# Minibinder designs against the co-chaperone HscB homolog

The target is the co-chaperone protein HscB homolog from Betaproteobacteria.

Target sequence: MTPEFSRNHFELLGLPVSYALDAAALERAYRDLQGRVHPDRFASASEAERRVAMQWAARANEAYRTLRNPVDRARYLLGLKGFDTGEESNTAMPPDFLLQQMEWREAVAQGRADRDEAALEGLRREIHAERGEMQSLLARALGGERNYDAGCSLVRKLRFLDKIEAEIDDALEAMAEGAHGHAMVKGRS

Starting binder sequence: SDSDSSDEDERLAERILRRASRMKDPELFRDFAPAFRRFLEKYREAGGNSDLLERFDAIARRFQ

Backbone model:
Amino acid sequence: MTPEFSRNHFELLGLPVSYALDAAALERAYRDLQGRVHPDRFASASEAERRVAMQWAARANEAYRTLRNPVDRARYLLGLKGFDTGEESNTAMPPDFLLQQMEWREAVAQGRADRDEAALEGLRREIHAERGEMQSLLARALGGERNYDAGCSLVRKLRFLDKIEAEIDDALEAMAEGAHGHAMVKGRS
Amino acid sequence: SDSDSSDEDERLAERILRRASRMKDPELFRDFAPAFRRFLEKYREAGGNSDLLERFDAIARRFQ
Repeated sequence: MTPEFSRNHFELLGLPVSYALDAAALERAYRDLQGRVHPDRFASASEAERRVAMQWAARANEAYRTLRNPVDRARYLLGLKGFDTGEESNTAMPPDFLLQQMEWREAVAQGRADRDEAALEGLRREIHAERGEMQSLLARALGGERNYDAGCSLVRKLRFLDKIEAEIDDALEAMAEGAHGHAMVKGRS
Repeated sequence: SDSDSSDEDERLAERILRRASRMKDPELFRDFAPAFRRFLEKYREAGGNSDLLERFDAIARRFQ
């Protein structure tokens, strides 16, 4: 394994290995790296060098996609610290949060069944507020506190919030489409 | 049971039972049942009330 291929996503982009990340700095680092792999280097390079450059370009894209999303960034950083946030312990959420999940899912199902747009909008606001609080806790856990167990728990919770918010958005879109068109309110997508 | 944490686990186990007994959506119940059951199993192994797991399994059969 070469030093270039042993670099993690932060190192590849020349960024500090840290959860705290400036979005503008990430964007600039990605653009700069992409500029280094453009066709001029391919035109003058051997076949082997072109293959390495293509691998670098793919890795740069993956690094950018991972680090631009705060939850994916956290999961990645936790993985660098040896912590698994999902696949091996996918049911290791605290029971009180599981009960909260159940309440949210039932509220979505009820709002959908009743076509209660106001209830769904209220629930979306509640989920958004919870996300903000958890994101702040995540930044502290992975920053100065270095509490990686709490970080893993928060990543799992935030991924659930992503799912429930998507369900709410889908329900609201379906209601908006039905309200707009009289064409097959019950039979139209 | 002895400490506040044992009392907390009992409260959580009972909340799980109350919530499960009110569930009407079979698909929603199935999404959560494995995790709730796993908690109740650990609660029993720690010396908690084993009746709660049996009651949960009875509720789960209603959704099978």

Every structure and binding outcome described here is a computational prediction, not a measurement.

## Design 1: L28V

L28V ranks worse than the starting binder, which remains the reference. On the binder's second helix, Leu28 packs against target Arg105 and Glu106, whereas the shorter valine only grazes Arg105. Binder Ile16 picks up target Leu98, but binder Phe36 loses target Leu98, Leu99 and Met102, suggesting that the disturbance spreads along the interface.

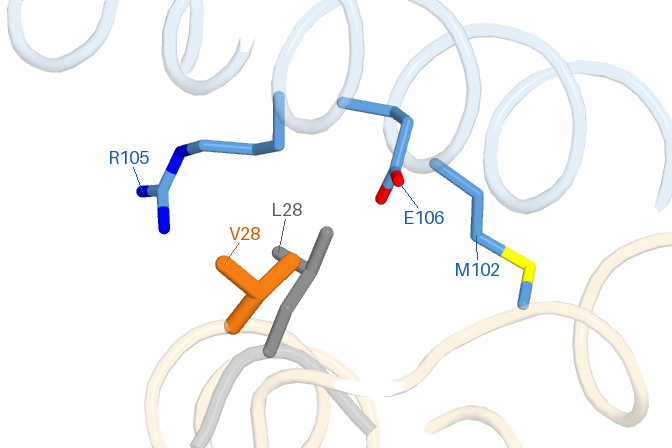
L28V beside target Met102, Arg105 and Glu106, with the old side chain gray, the new one orange and target residues blue. Here and below, any dashes link polar atoms that lie close in one sampled model; the description keeps to bonds found in a majority of the models.

## Design 2: R15Y

R15Y is predicted to impair binding. Arg15, on the binder's first helix, lies against target Leu99. Tyrosine yields no reliable bound structure, so the cause is uncertain, though a rigid ring may fit less easily than arginine's flexible chain.

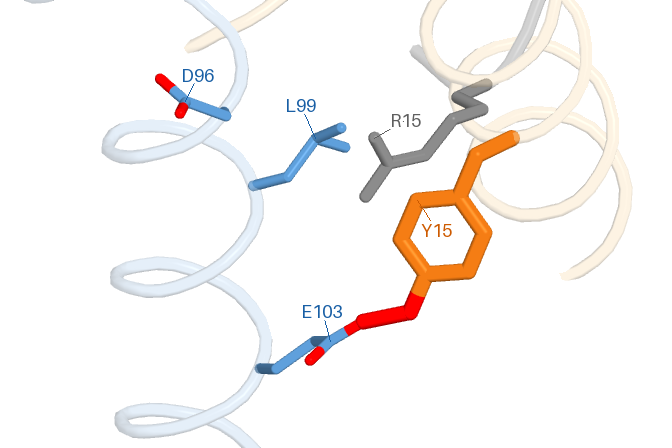
R15Y with target Asp96, Leu99 and Glu103.

## Design 3: F36Y

F36Y underperforms badly in silico. Binder Phe36, on the second helix, covers a hydrophobic patch of target Leu98, Leu99 and Met102. The tyrosine version cannot be placed with confidence; its added hydroxyl may be costly to bury there.

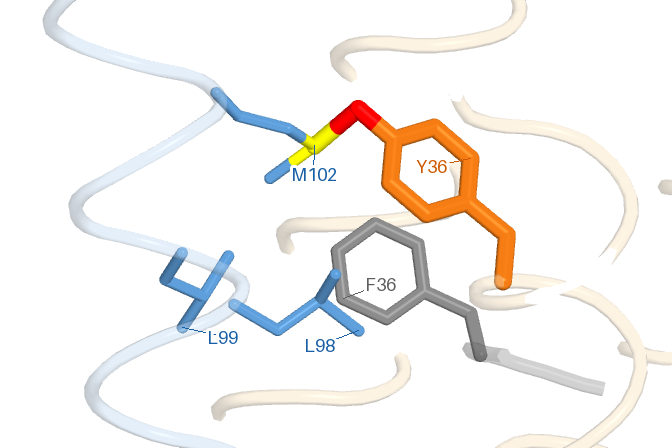
F36Y with target Leu98, Leu99 and Met102.

## Design 4: R19I+F39D

R19I+F39D ranks far worse. In the reference, binder Arg19 on the first helix packs against target Met102 and Glu103 and forms a salt bridge with Glu106, while binder Phe39 on the second rests on target Pro95. The pair removes a positive charge and exchanges a nonpolar ring for an acid. No dependable complex emerges, and the two effects cannot be separated.

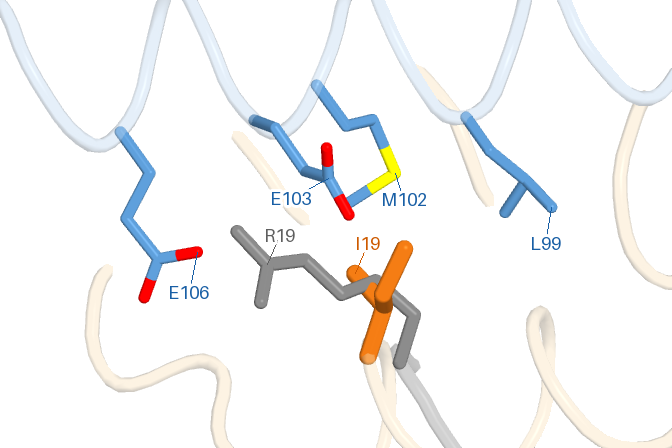
R19I with target Leu99, Met102, Glu103 and Glu106.

## Design 5: F39W

F39W leaves predicted binding about the same and is not kept. Tryptophan rests on target Pro95 as phenylalanine does, so the larger ring appears to fit without adding anything useful.

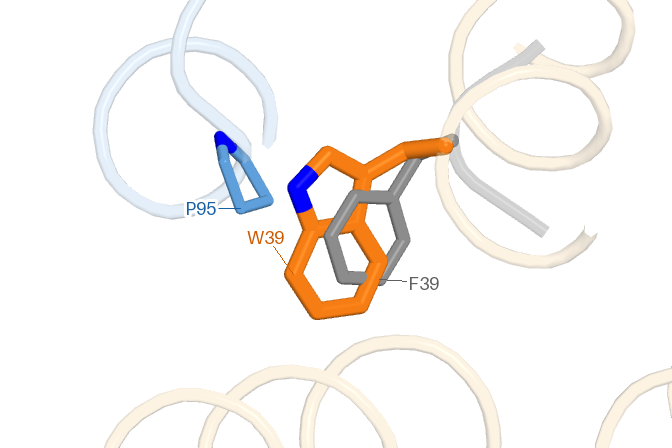
F39W with target Pro95.

## Design 6: F36W

F36W is predicted to impair binding severely. No trustworthy arrangement replaces the packing of binder Phe36 on target Leu98, Leu99 and Met102. Together with the tyrosine result, this suggests little room for anything larger than phenylalanine.

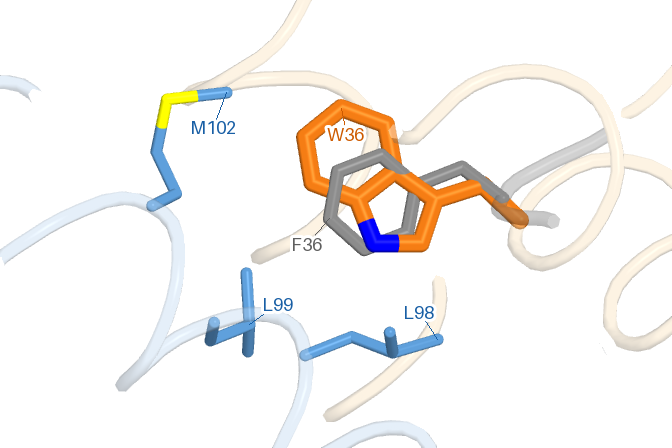
F36W with target Leu98, Leu99 and Met102.

## Design 7: R15W

With R15W, the binder ranks far worse. Its placement is again uncertain, leaving nothing to compare with the contact between Arg15 and target Leu99. Both aromatics may be too bulky, or may sacrifice a charge suited to the target's acidic surroundings.

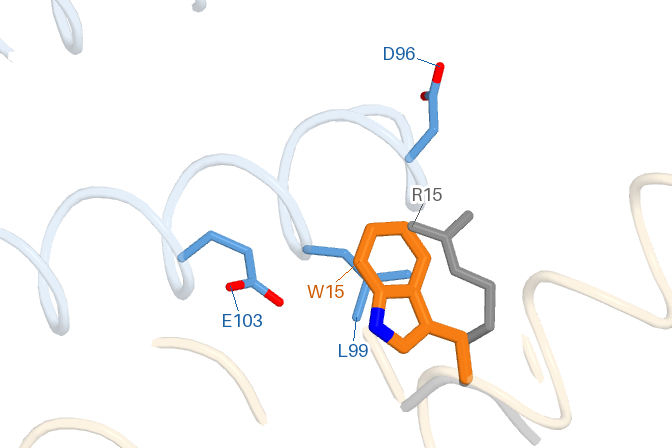
R15W with target Asp96, Leu99 and Glu103.

## Design 8: D25F

D25F is predicted to improve binding and becomes the reference. Asp25, in the loop between the binder's helices, has no stable contact with the target. Phenylalanine packs against target Glu106, Ala109 and Gln110. The benefit probably comes from covering more of the target helix, and perhaps from removing a negative charge near Glu106.

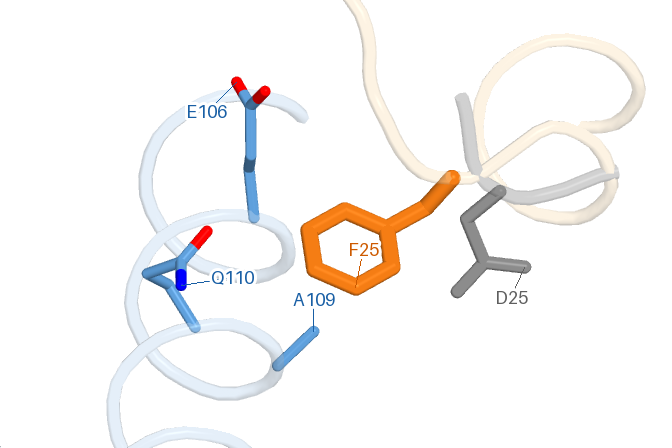
D25F with target Glu106, Ala109 and Gln110.

## Design 9: L28V

L28V, now alongside Phe25, outperforms the reference in silico and is carried forward. Leucine here touches target Met102, Arg105 and Glu106; valine keeps Arg105 and Glu106. Binder Lys24 and Phe25 gain backbone hydrogen bonds to target Glu106, and Phe25 extends to target Ala113.

The same replacement ranks worse in design 1. A plausible explanation is that a smaller side chain lets the loop settle closer, which pays off only once Phe25 is there to anchor it.

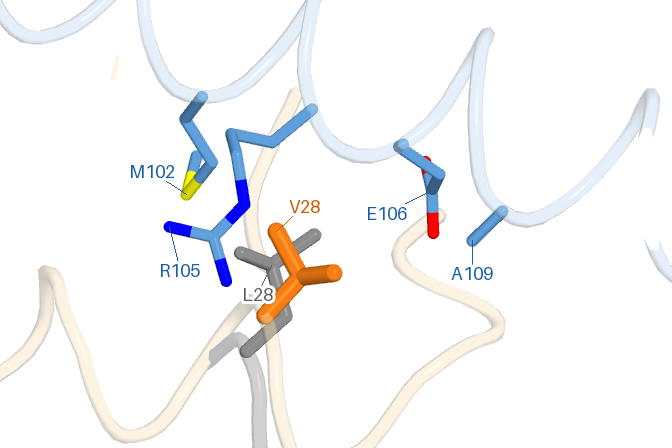
L28V with target Met102, Arg105, Glu106 and Ala109.

## Design 10: K24R+F32Y

K24R+F32Y ranks better and takes over as the reference. In the binder's loop, Arg24 retains the backbone hydrogen bond to target Glu106 and adds packing and a hydrogen bond with Gln110. On the second helix, Tyr32 preserves phenylalanine's packing on target Leu98, Gln101, Met102 and Arg105 while adding a hydrogen bond to Gln101. Binder Val28 shifts from target Glu106 to Met102.

Each replacement finds a glutamine partner without giving up its existing contacts, so either or both could account for the gain.

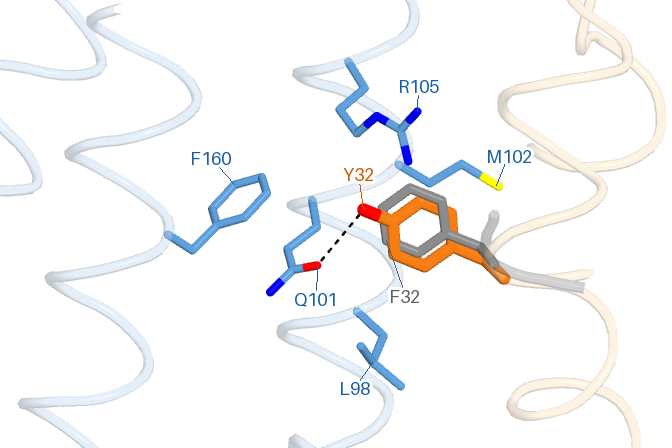
F32Y with target Leu98, Gln101, Met102, Arg105 and Phe160.

## Design 11: R15D+Y32N

R15D+Y32N underperforms by a wide margin in silico. Binder Asp15 still touches target Leu99, but Asn32 only brushes the surface that tyrosine covers. Binder Ala35 gains target Leu98, while binder Arg19 loses Leu99 and binder Phe25 loses its backbone hydrogen bond to Glu106. Removing the ring is a likely cost, although the charge reversal at position 15 may also contribute.

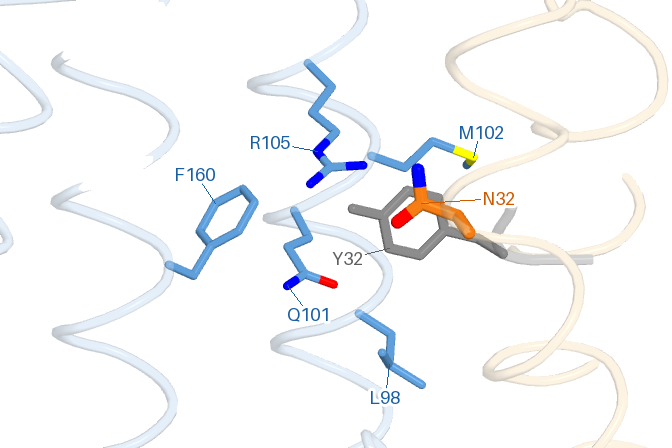
Y32N with target Leu98, Gln101, Met102, Arg105 and Phe160.

## Design 12: F36L

F36L ranks about level with the reference, which stays unchanged. Leucine holds on to target Met102 but gives up Leu98 and Leu99. The position therefore seems to tolerate a smaller nonpolar side chain much better than a larger or more polar one.

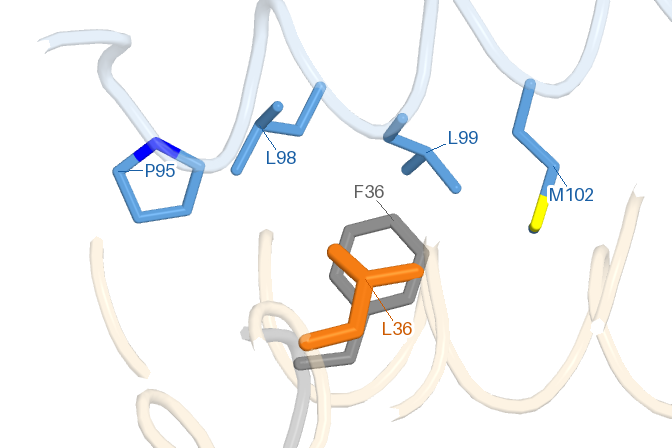
F36L with target Pro95, Leu98, Leu99 and Met102.

## Design 13: R19S

R19S makes little difference in silico and is not adopted. In the current reference, binder Arg19 packs on target Leu99, Met102 and Glu103. Serine keeps only Glu103, to which it also hydrogen bonds. Binder Arg15 gains a salt bridge to Glu103, while binder Arg24 loses its hydrogen bond to target Gln110. These changes may roughly cancel.

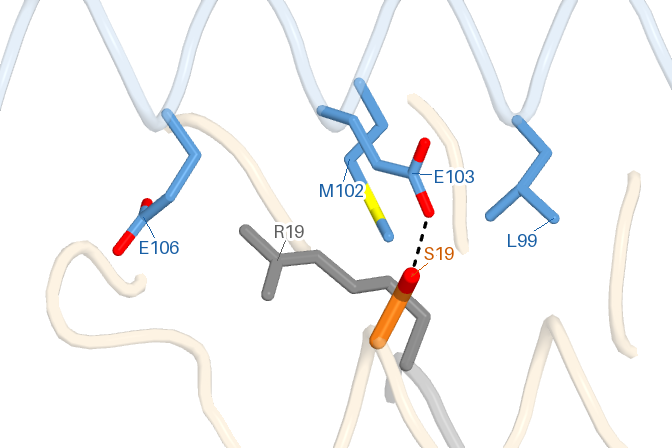
R19S with target Leu99, Met102, Glu103 and Glu106.

## Design 14: F36Y

F36Y, applied to the current reference, again ranks far worse. Tyrosine keeps phenylalanine's packing on target Leu98, Leu99 and Met102 and adds hydrogen bonds to the backbone of Leu98 and Leu99, while binder Phe25 loses its backbone hydrogen bond to target Glu106. The contacts alone do not explain so large a drop. Helical backbone groups already have partners, so the new bonds may not repay burying the hydroxyl.

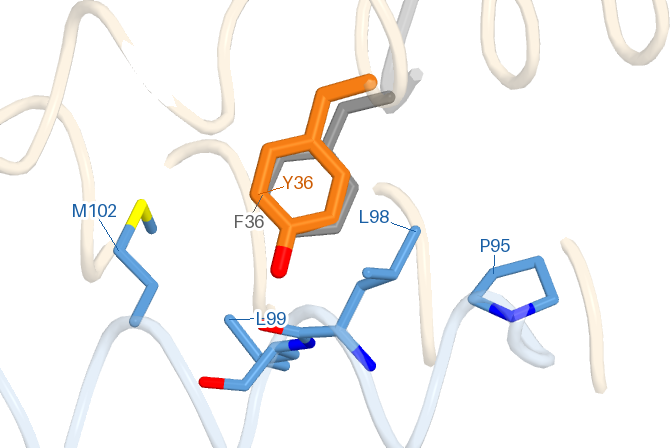
F36Y with target Pro95, Leu98, Leu99 and Met102.

## Design 15: V28G

V28G is predicted to impair binding. Binder Val28 packs on target Met102 and Arg105, whereas glycine makes only glancing contact with Met102. Removing the side chain probably leaves a gap and may loosen the binder's second helix.

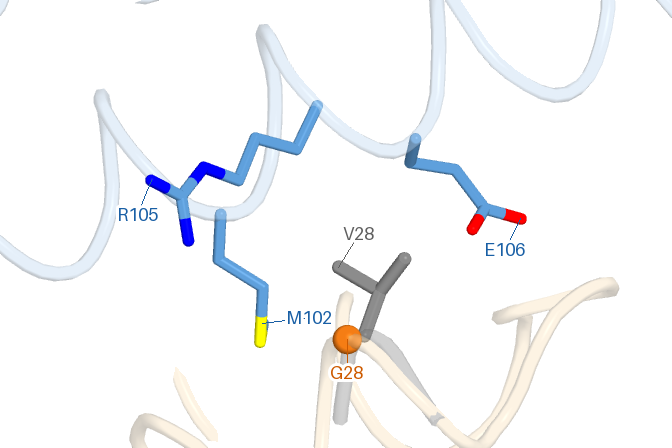
V28G with target Met102, Arg105 and Glu106.

## Design 16: D31F+Y32W

D31F+Y32W ranks far worse than the reference. On the second helix, binder Asp31 forms a salt bridge with target Arg105, while Phe31 finds no lasting contact. Trp32 keeps only target Met102, losing tyrosine's other packing and its hydrogen bond to Gln101. Binder Val28 moves from target Met102 to Glu106. The lost charge pair and the bulkier ring are both plausible causes.

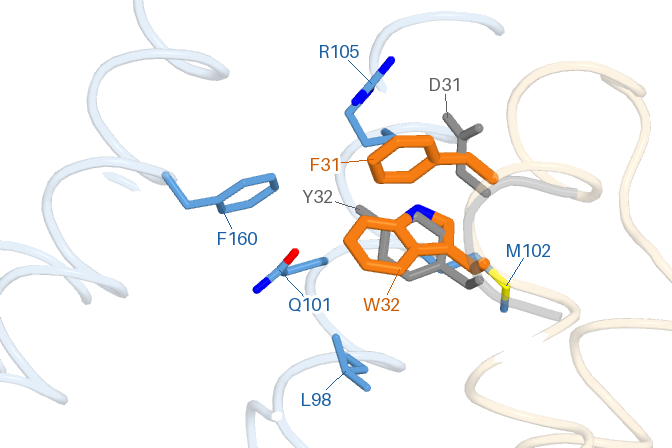
D31F+Y32W with target Leu98, Gln101, Met102, Arg105 and Phe160.

## What the target wants from a binder

Design 10 is the best overall. It carries K24R+D25F+L28V+F32Y, ranks far better than the starting binder and has a confidently predicted interface.

Final binder sequence: SDSDSSDEDERLAERILRRASRMRFPEVFRDYAPAFRRFLEKYREAGGNSDLLERFDAIARRFQ

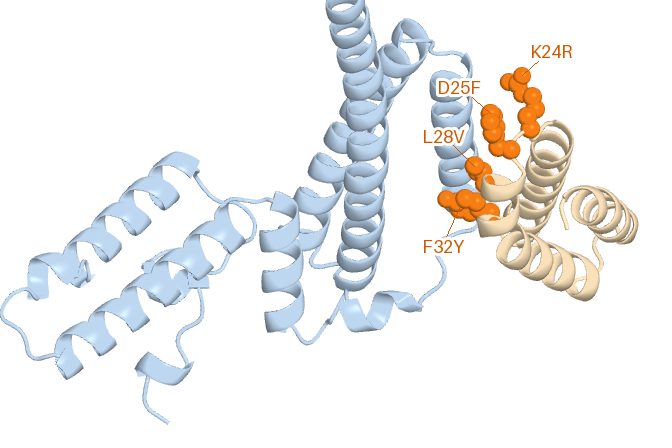
The whole final complex, with the target pale blue, the binder pale orange and side chains that differ from the start as orange spheres.

The predictions favor nonpolar coverage of the target's helical surface around Leu98, Leu99 and Met102. Binder Ile16, Met23, Tyr32 and Phe36 supply much of it, with Leu12 and Phe39 over target Pro95. Position 36 suits phenylalanine or leucine, and position 39 accepts phenylalanine or tryptophan.

In the binder's loop, the predictions favor Phe25 over target Ala109 and Ala113, backbone hydrogen bonds to Glu106, and a compact valine at neighboring position 28 once Phe25 is present. The best design also pairs binder Arg24 with target Gln110, Tyr32 with Gln101 and Asp31 with Arg105, though none of these is tested alone. Arginine is the best residue tried at binder position 15, while position 19 tolerates serine.

The predictions disfavor aromatics at binder position 15, tyrosine or tryptophan at 36, and glycine at 28. Asparagine or tryptophan at 32, aspartate at 15 or 39, isoleucine at 19 and phenylalanine at 31 also warrant caution, but each appears only in a pair that ranks far worse.